# Binding a Greasy Sheet with a Polar Rim: Worked Problems on a DUF1330 Protein

The target is a DUF1330 domain-containing protein from the Bacteroidota/Chlorobiota group; the sequence shown may be one domain of it.

Target sequence: MIYWTQLIYVREGQEEVFHQFEDVVIPLIETYNGRLLFRIRPTEDSYIGQPIEKPYEVHLVEFDTEQDFIAFSHDESRKQFLPLKEQSVETSILIQGVRL

The binder is a minibinder of 93 residues.

Starting binder sequence: MYRLEFEERPDTVTVRVFDDDGRPVMRLVMPNAGLSLEKKAALAAIAAANQLDPADGEEVPFLADPASRRHEVTVRLLRRGDDRRVAATVRRR

Folding the sequences together gives this model.
Amino acid sequence: MIYWTQLIYVREGQEEVFHQFEDVVIPLIETYNGRLLFRIRPTEDSYIGQPIEKPYEVHLVEFDTEQDFIAFSHDESRKQFLPLKEQSVETSILIQGVRL
Amino acid sequence: MYRLEFEERPDTVTVRVFDDDGRPVMRLVMPNAGLSLEKKAALAAIAAANQLDPADGEEVPFLADPASRRHEVTVRLLRRGDDRRVAATVRRR
């Protein structure tokens, strides 16, 4: 089992474009033996601004294997819609995890 | 109390997470962006807490500098209707 935590920072005014990207790619996770375990959209909270700036969304995704994630990342539908991610996402932080 | 140990390489930071008994329970990898210990600890704690899947609102404490036993980070994952909050606090002893 491999885990991905992603903190996603969306460009001001591009939230709808980001949601269009999510509408395509989130359903794809399950076709590659993955699961979106958590999808958190933080609200205003002074704590979230310390020491990490508040992301627009935080995701936890799991895949059965690293190869499943690699296949997901190369999916042709996902690749076709990457321009929506590039337009909407200012930056993201990716943290890979495994249970031991 | 979980403990975090950081191993920095030029391109990545590996974090080992240990439980109260000193057993390794998780390994995390993030890009090495030259972040402060406080920021690395917050990111690692957020990722670790997500994988631990705590009860809603449960606080999960991490010790980010096991050698000095300083820099505690506490994470809570909150569900409230259609949103959630992620909170991490770095504290010194």

The site poses a mixed chemical problem. Its strands present nonpolar side chains, among them the target's L7, F38, I40, L60, I93 and I95, which favor nonpolar partners. One strand, running through Q96, V98 and L100, also offers its backbone for hydrogen bonding. Around these lie loops with a different character: P51 and I52 are nonpolar, T43, S46 and Y47 can hydrogen bond, and R41 and R99 carry positive charge.

The starting binder meets the site with three elements. Its strand 3 pairs with the target strand through V25, R27 and V29, its helix 1 lies over the nonpolar surface, and its strand 6 reaches toward F38 and P51. Each problem changes the running best, meaning the best design so far. Every structure and outcome here is a model's prediction, and no experiment has yet tested any of them.

## Strand 3 and the face of helix 1

The first variant carries M30F, A42N and A47S. In the binder, M30 on strand 3 packs against the target's I95. On helix 1, A42 sits against P51 and I52, and A47 against T5 and I95. Is this set of mutations likely to be harmful to binding?

Result: Yes, likely harmful, and by a large predicted margin; the running best stays. The model finds no reliable bound arrangement, so there are no new contacts to read. Two of the mutations place polar side chains where alanine met largely nonpolar surface, which may contribute, but the three effects can't be separated.

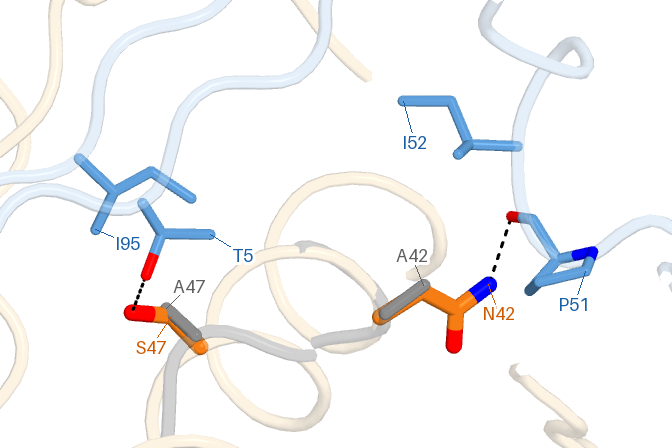
Close-up of A42N and A47S with the target's T5, P51, I52 and I95 in blue, the old side chains in gray and the new ones in orange. The close-ups each come from a single predicted structure, whose polar contacts are dashed; the text follows the consensus of the predictions, so the two can differ.

The next variant has one mutation, R27->E. The binder's R27, in strand 3, shares a backbone-to-backbone hydrogen bond with the target's V98, and its side chain lies against V98 and L100. Does R27->E disrupt the binder's association with the target?

Result: Yes, association is predicted to be disrupted, a plain loss, and R27 is kept. E27 holds the backbone bond and the contact with L100 but gives up packing against V98. The binder's E38 gains contact with P51, without making up the difference. A likely reason is that glutamate is shorter than arginine and reverses its charge.

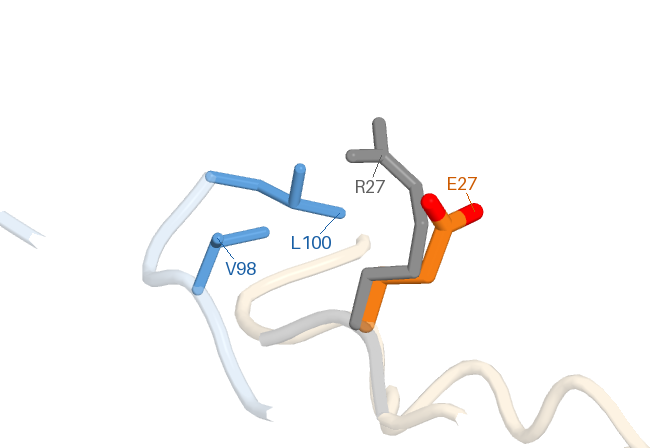
Close-up of R27E beside the target's V98 and L100.

Now take M26V, L28Y and R84Q together. M26 and L28, both in strand 3, make only light contact, M26 near the target's V98, R99 and L100, and L28 near I95, Q96 and G97. R84, on strand 6, packs against F38 and I40. What does this combination do to the binder's affinity for the target?

Result: It lowers it, with a large predicted drop, so the running best is unchanged. The model can't place this variant dependably on the target. Without a trustworthy set of contacts, neither a cause nor a culprit among the three can be named.

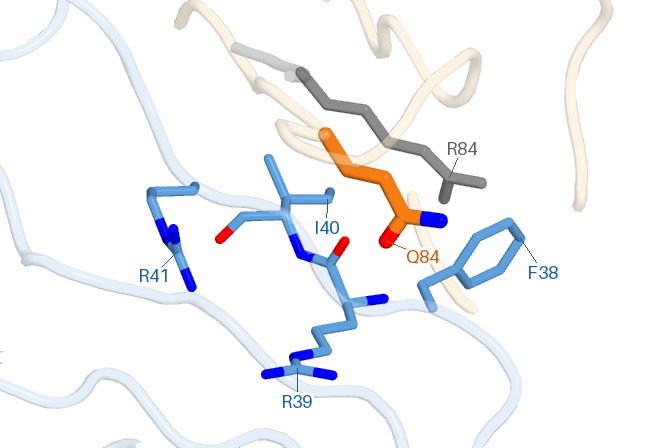
Close-up of R84Q, with the variant laid onto the earlier design's pose, near the target's F38, R39, I40 and R41.

Another triple combines L28T, V29N and Q51W. L28 only brushes the target strand, while V29 forms a backbone-to-backbone hydrogen bond with Q96. On helix 1, Q51 packs against the target's Y3 and G97, and its backbone hydrogen bonds to R99. How does the triple change affinity for the target?

Result: It probably lowers it, again by a wide predicted margin, and the running best carries on. Here too the modelled complex is too uncertain to interpret. Tryptophan is much bulkier than glutamine and may fit poorly at 51, but the strand mutations could matter as much.

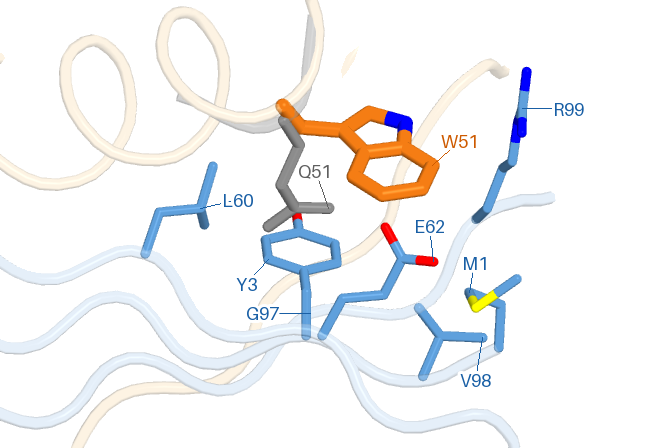
Close-up of Q51W near the target's M1, Y3, L60, E62, G97, V98 and R99.

## Helix positions 50 and 51

N50->H is a single mutation on helix 1. The binder's N50 packs against the target's L60. Can the N50->H variant out-bind the running best?

Result: No, it is predicted to fall short, by a plain margin, and N50 remains. H50 keeps L60 and adds F38, and E38 gains P51, while A42 loses I52. An extra contact is evidently not enough. Histidine is still polar, which may suit these nonpolar neighbors poorly.

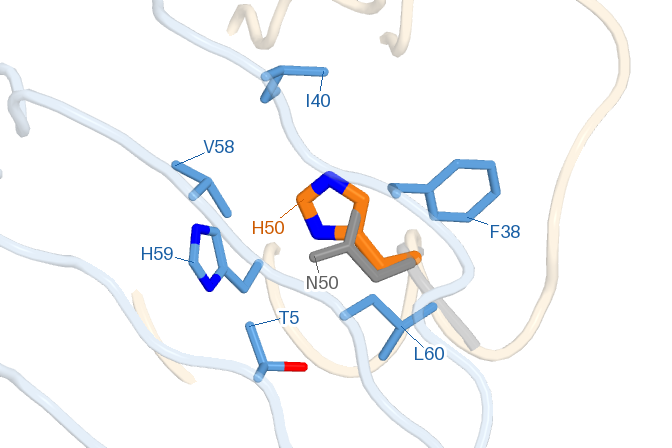
Close-up of N50H with the target's T5, F38, I40, V58, H59 and L60.

One position along, Q51->H replaces a residue that packs against the target's Y3 and G97 and whose backbone hydrogen bonds to R99. Is Q51->H likely to be harmful to binding?

Result: Yes, likely harmful, with a large predicted loss; Q51 stays in the running best. H51 keeps Y3 and the backbone bond to R99, but exchanges G97 for L60. Elsewhere, E38 gains P51 and R27 loses L100. Histidine's stiff, polar ring may fit less well here than glutamine's flexible chain, though the contacts alone don't explain so large a drop.

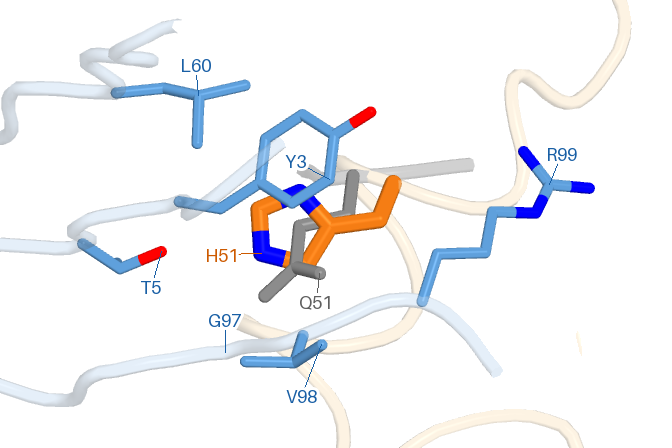
Close-up of Q51H with the target's Y3, T5, L60, G97, V98 and R99.

Position 50 returns with N50->L. The residue being replaced is the same asparagine, resting on the target's L60. Does N50->L disrupt the binder's association with the target?

Result: No, association is predicted to be promoted, and by a large margin. This variant becomes the running best. L50 packs against F38 in place of L60; the backbone of the binder's A88 gains a hydrogen bond to Q50, and Q51 loses G97. Because this mutation stands alone, the gain belongs to it. The likely reason is polarity: leucine is nonpolar, as is F38, whereas asparagine and histidine are not.

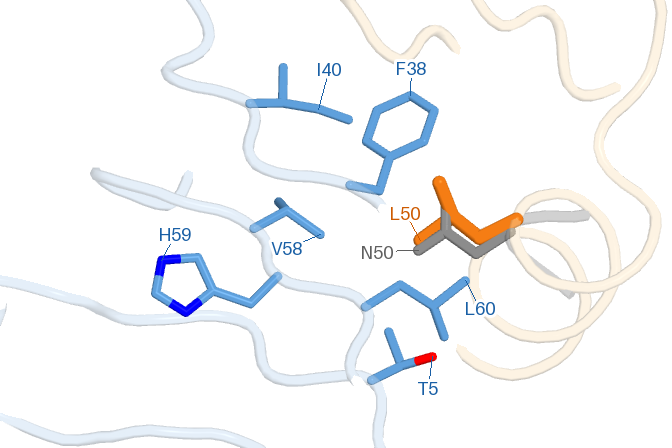
Close-up of N50L with the target's T5, F38, I40, V58, H59 and L60.

## The loop after the helix, and strand 6

D53->Q lies in the loop that follows helix 1. In the running best, D53 has no steady contact with the target. What does D53->Q do to the binder's affinity for the target?

Result: Nothing meaningful; predicted affinity holds steady, and the running best is retained. Q53 only grazes the target's L37, and the binder's L43 loses its packing against L7. A small effect is unsurprising for a residue with so little contact before or after.

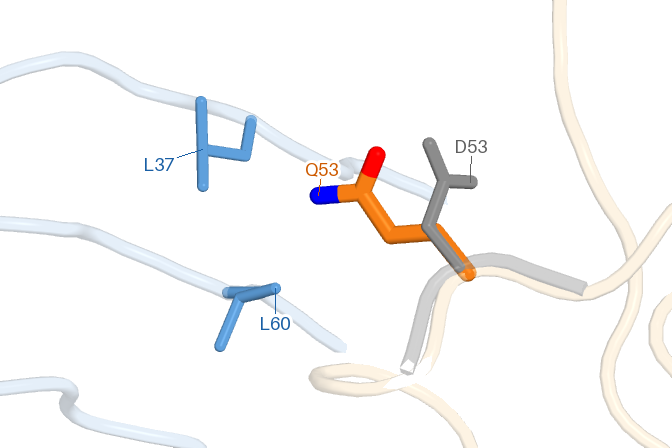
Close-up of D53Q with the target's L37 and L60.

The next variant joins V25I, Q51M and R84Y. V25 pairs backbone to backbone with the target's L100. Q51 now packs against Y3, with its backbone still bonded to R99, and R84 packs against F38. How does this set change affinity for the target?

Result: It probably raises it, a plain predicted gain, and all three mutations join the running best. I25 keeps its backbone bond. M51 keeps Y3 and R99 and reaches L60, G97 and V98, while Y84 touches both F38 and I40. L28 loses I95, and A88 loses its bond to Q50. Methionine's flexible, nonpolar chain plausibly suits this surface, but the gain belongs to the trio.

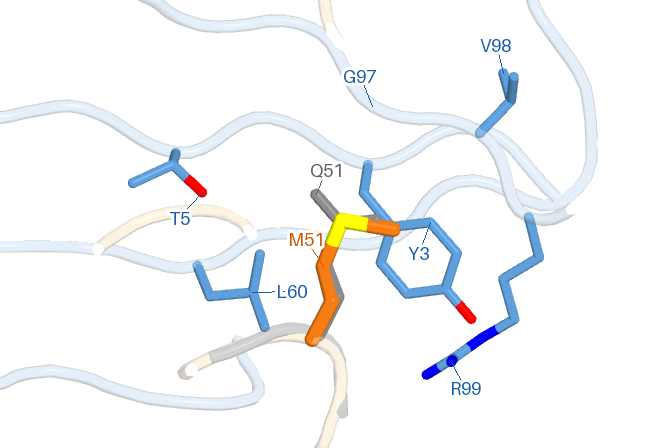
Close-up of Q51M with the target's Y3, T5, L60, G97, V98 and R99.

E38S, D83E and V86M come next. E38, on helix 1, packs against the target's P51. On strand 6, D83 lies loosely near I40 and R41, and V86 forms a backbone-to-backbone hydrogen bond with S46. Can this variant out-bind the running best?

Result: No, the prediction is a tie, and the running best is left as it was. S38 still packs against P51, and E83 has no lasting contact. M86 loses the bond to S46 and gains only loose contact with I40, P42, T43 and V58. Meanwhile L50 gains I40, L77 gains F38 and D53 loses F38. These gains and losses may offset one another.

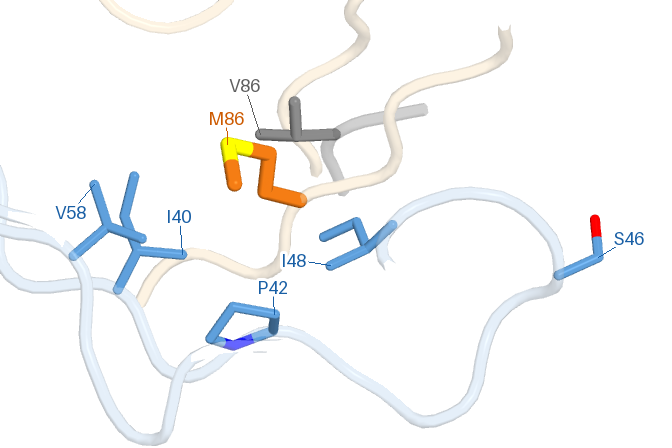
Close-up of V86M with the target's I40, P42, S46, I48 and V58.

Consider P24F, M51Y and A88Q together. P24, in a loop, sits lightly by the target's L100, and A88, on strand 6, lies loosely along I48 to P51. M51 packs against Y3, L60, G97 and V98, with its backbone bonded to R99. Is this triple likely to be harmful to binding?

Result: Yes, likely harmful, with a large predicted loss, so M51 and its companions stay. The model gives no dependable placement for the variant. All three new side chains are larger than the old ones, and crowding is one possible reason, but the prediction can't say where.

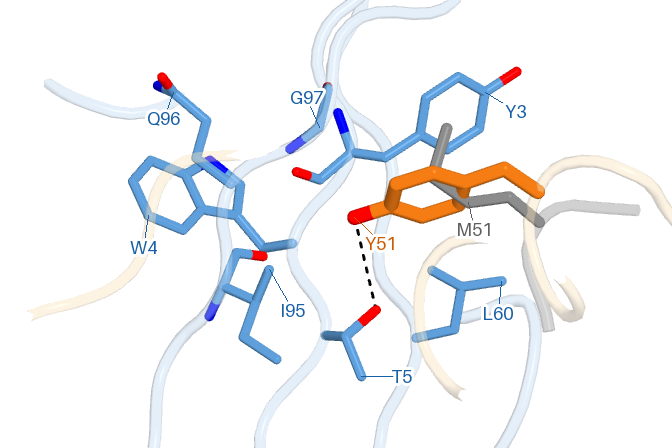
Close-up of M51Y with the target's Y3, W4, T5, L60, I95, Q96 and G97.

## Strand 3 revisited

V29->I enlarges a strand residue whose backbone pairs with that of the target's Q96. Does V29->I disrupt the binder's association with the target?

Result: No, association is predicted to be unaffected, and V29 is kept. I29 preserves the backbone bond and adds side-chain packing against Q96. The two residues are both nonpolar and similar in shape, so little change is reasonable.

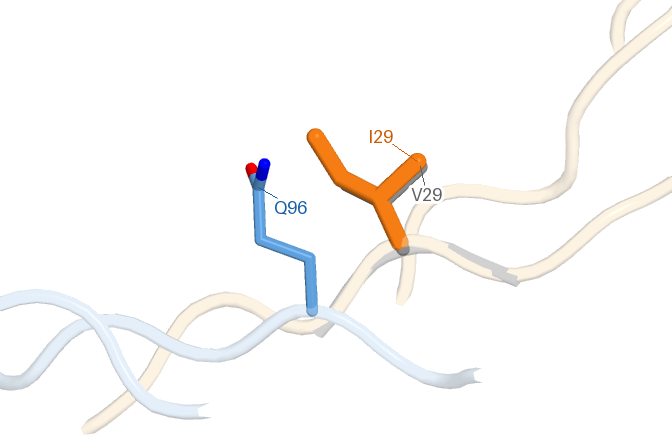
Close-up of V29I with the target's Q96.

M26->Y acts on the same strand, where M26 makes light contact with the target's V98, R99 and L100. What does M26->Y do to the binder's affinity for the target?

Result: Nothing meaningful, by prediction; M26 remains in the running best. Y26 hydrogen bonds to R99 and packs against it, while A42 loses P51. The new polar contact may be offset by that loss, or may simply be worth little.

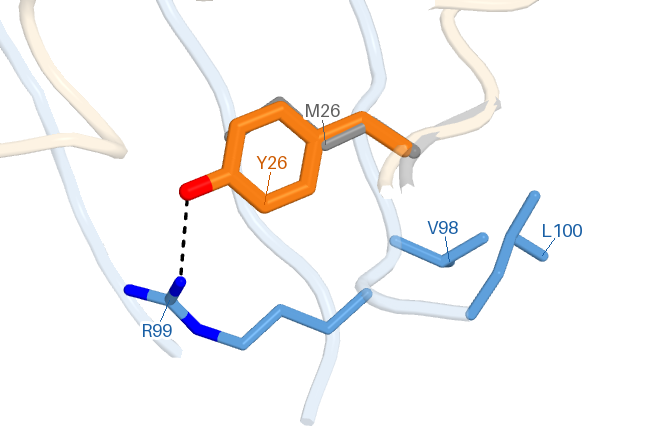
Close-up of M26Y with the target's V98, R99 and L100.

## From the start of the helix to strand 6

The next variant combines E38V, A42L and D53Q. E38 and A42, on helix 1, both pack against the target's P51, and D53, in the loop, now packs against F38. How does the combination change affinity for the target?

Result: It probably raises it, a plain predicted gain, and the variant becomes the running best. V38 keeps P51, L42 covers both P51 and I52, and Q53 keeps F38. I46 gains Y47, and Y84 gains a backbone hydrogen bond to S46 and a side-chain one to Y47. In exchange, L43 loses L7 and I52, and R85 loses S46. Larger nonpolar side chains plausibly suit P51 and I52, though no single mutation can claim the gain.

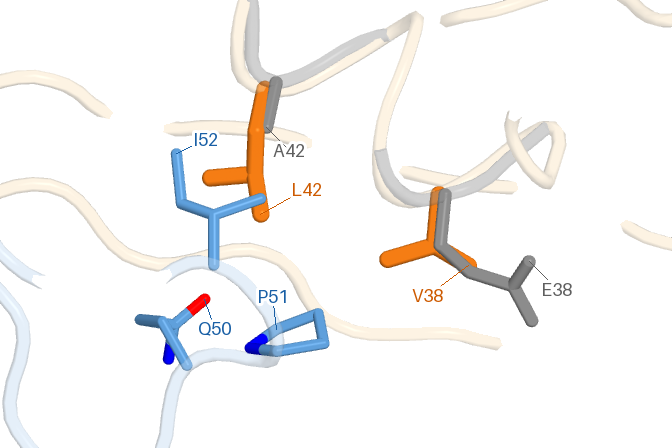
Close-up of E38V and A42L with the target's Q50, P51 and I52.

I25V, E59D and T89S are all modest changes in size. Only I25 touches the target, through its backbone pairing with L100; E59, on strand 4, and T89, on strand 6, have no steady contact. Can this variant out-bind the running best?

Result: No, it is predicted to fall short by a plain margin, and I25 stays. V25 keeps the same backbone bond. Around it, L43, L50 and L77 gain contacts with L7, L60 and F38, while I46, M51 and R79 lose theirs with Y47, L60 and F38. The contacts don't clearly explain the loss.

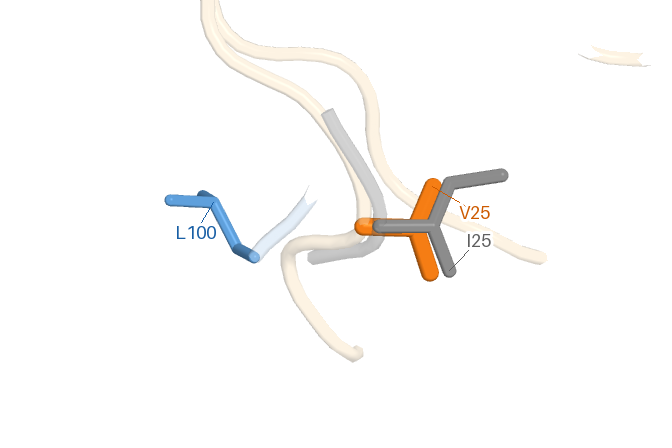
Close-up of I25V with the target's L100.

Next come I25E, L43A and L50F. I25 pairs with L100 through its backbone, L43 packs against the target's I93, and L50 packs against F38. Is this set likely to be harmful to binding?

Result: Yes, likely harmful, with a large predicted loss; the running best is untouched. E25 keeps its backbone bond, but A43 barely reaches I93 and I95. F50 spreads over T5, F38, I40, V58 and L60, yet the variant still loses. The charge at 25 or the lost bulk at 43 may outweigh that broad contact, or phenylalanine itself may be a poor fit.

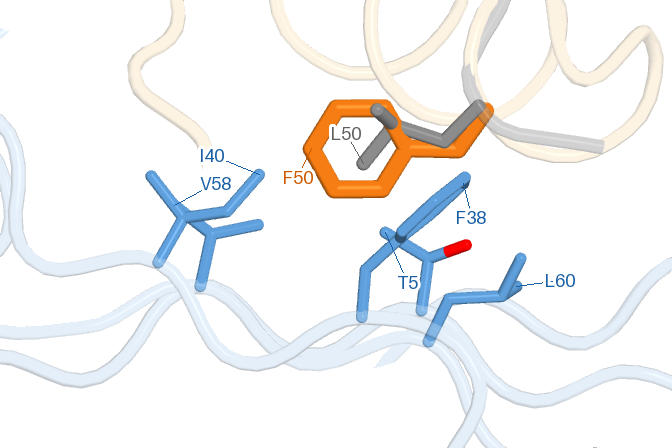
Close-up of L50F with the target's T5, F38, I40, V58 and L60.

K39E, D83Y and A88G span both sides of the interface. K39, on helix 1, packs against the target's P51 and I52. On strand 6, D83's side chain now hydrogen bonds to T43, including its backbone, and to S46, while the backbone of A88 bonds to Q50. Does this variant disrupt the binder's association with the target?

Result: Yes, association is predicted to be disrupted, by a large margin, and all three original residues stay. E39 still covers P51 and I52. Y83 packs against R39 and R41 but lacks the hydrogen bonds D83 made, and G88 loses the bond to Q50. That loss of polar contacts is a likely contributor, though the charge reversal at 39 can't be excluded.

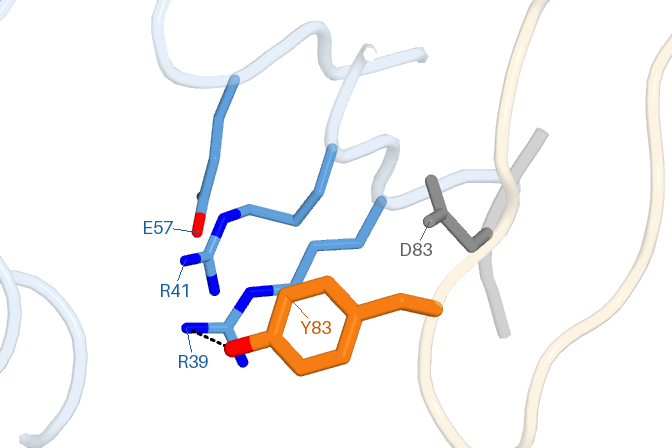
Close-up of D83Y, with the old binder laid onto the new pose, near the target's R39, R41 and E57.

P24V, L42V and A47V all introduce valine. P24 sits lightly by the target's L100, L42 packs against P51 and I52, and A47 packs against T5 and I95. What does this set do to the binder's affinity for the target?

Result: Nothing meaningful; predicted affinity holds steady, so the running best stands. V24 now packs against L100, and V42 and V47 keep their predecessors' contacts. V38 and K39 lose P51 and Q53 loses F38, while L43 gains L7, L50 gains I40 and V86 gains a backbone pairing with I48. Keeping the side chains nonpolar probably limits the change.

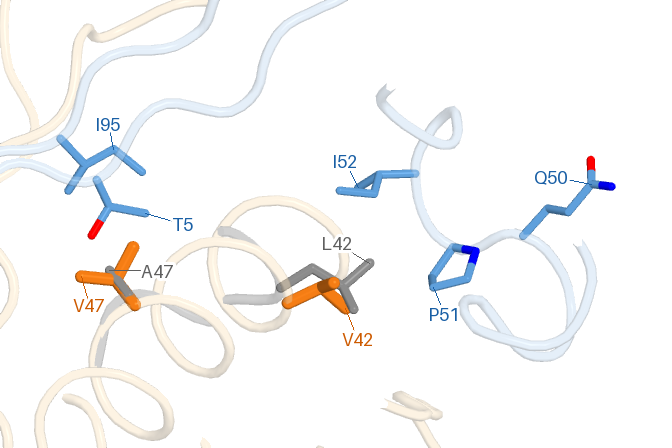
Close-up of L42V and A47V with the target's T5, Q50, P51, I52 and I95.

## The final design

The overall best is the variant that brought in E38V, A42L and D53Q on top of N50L, V25I, Q51M and R84Y. It is predicted to bind far better than the starting design, through a confidently modelled interface.

Final binder sequence: MYRLEFEERPDTVTVRVFDDDGRPIMRLVMPNAGLSLVKKALLAAIAAALMLQPADGEEVPFLADPASRRHEVTVRLLRRGDDYRVAATVRRR

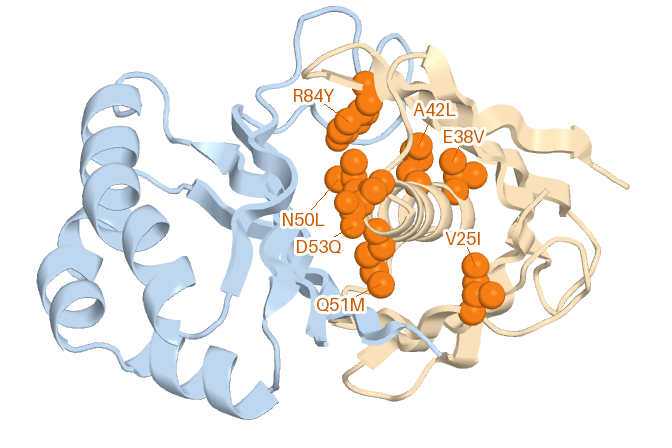
The whole final complex, with the target in pale blue, the binder in pale orange, and the side chains that differ from the start as orange spheres.

## What this target wants from a binder

The clearest lesson is at position 50, facing F38: the predictions favor leucine. Asparagine and histidine do worse in single changes, and phenylalanine appears only in a losing group, so broad contact there is no guarantee. At 51, a flexible side chain is favored, with methionine arriving in a winning group. Histidine is costly by itself, while tryptophan and tyrosine are doubtful because they came with other mutations.

Over P51 and I52, nonpolar residues at 38 and 42 are favored as part of a group, and valine at 42 appears tolerable. Position 47 seems to accept alanine or valine. Leucine at 43 looks worth keeping, though its loss was never tested alone.

On strand 3, the pairing at 25, 27 and 29 should be preserved, but it doesn't suffice. Arginine is clearly favored over glutamate at 27, isoleucine is the safer choice at 25, and valine and isoleucine look equivalent at 29. Position 26 accepts methionine or tyrosine.

On the polar rim, aspartate at 83 and tyrosine at 84 can hydrogen bond with the loop holding T43, S46 and Y47, and are sensible to keep, though neither was isolated. Above all, the predictions advise against polar side chains on the nonpolar center, and against judging a mutation by the number of contacts it adds.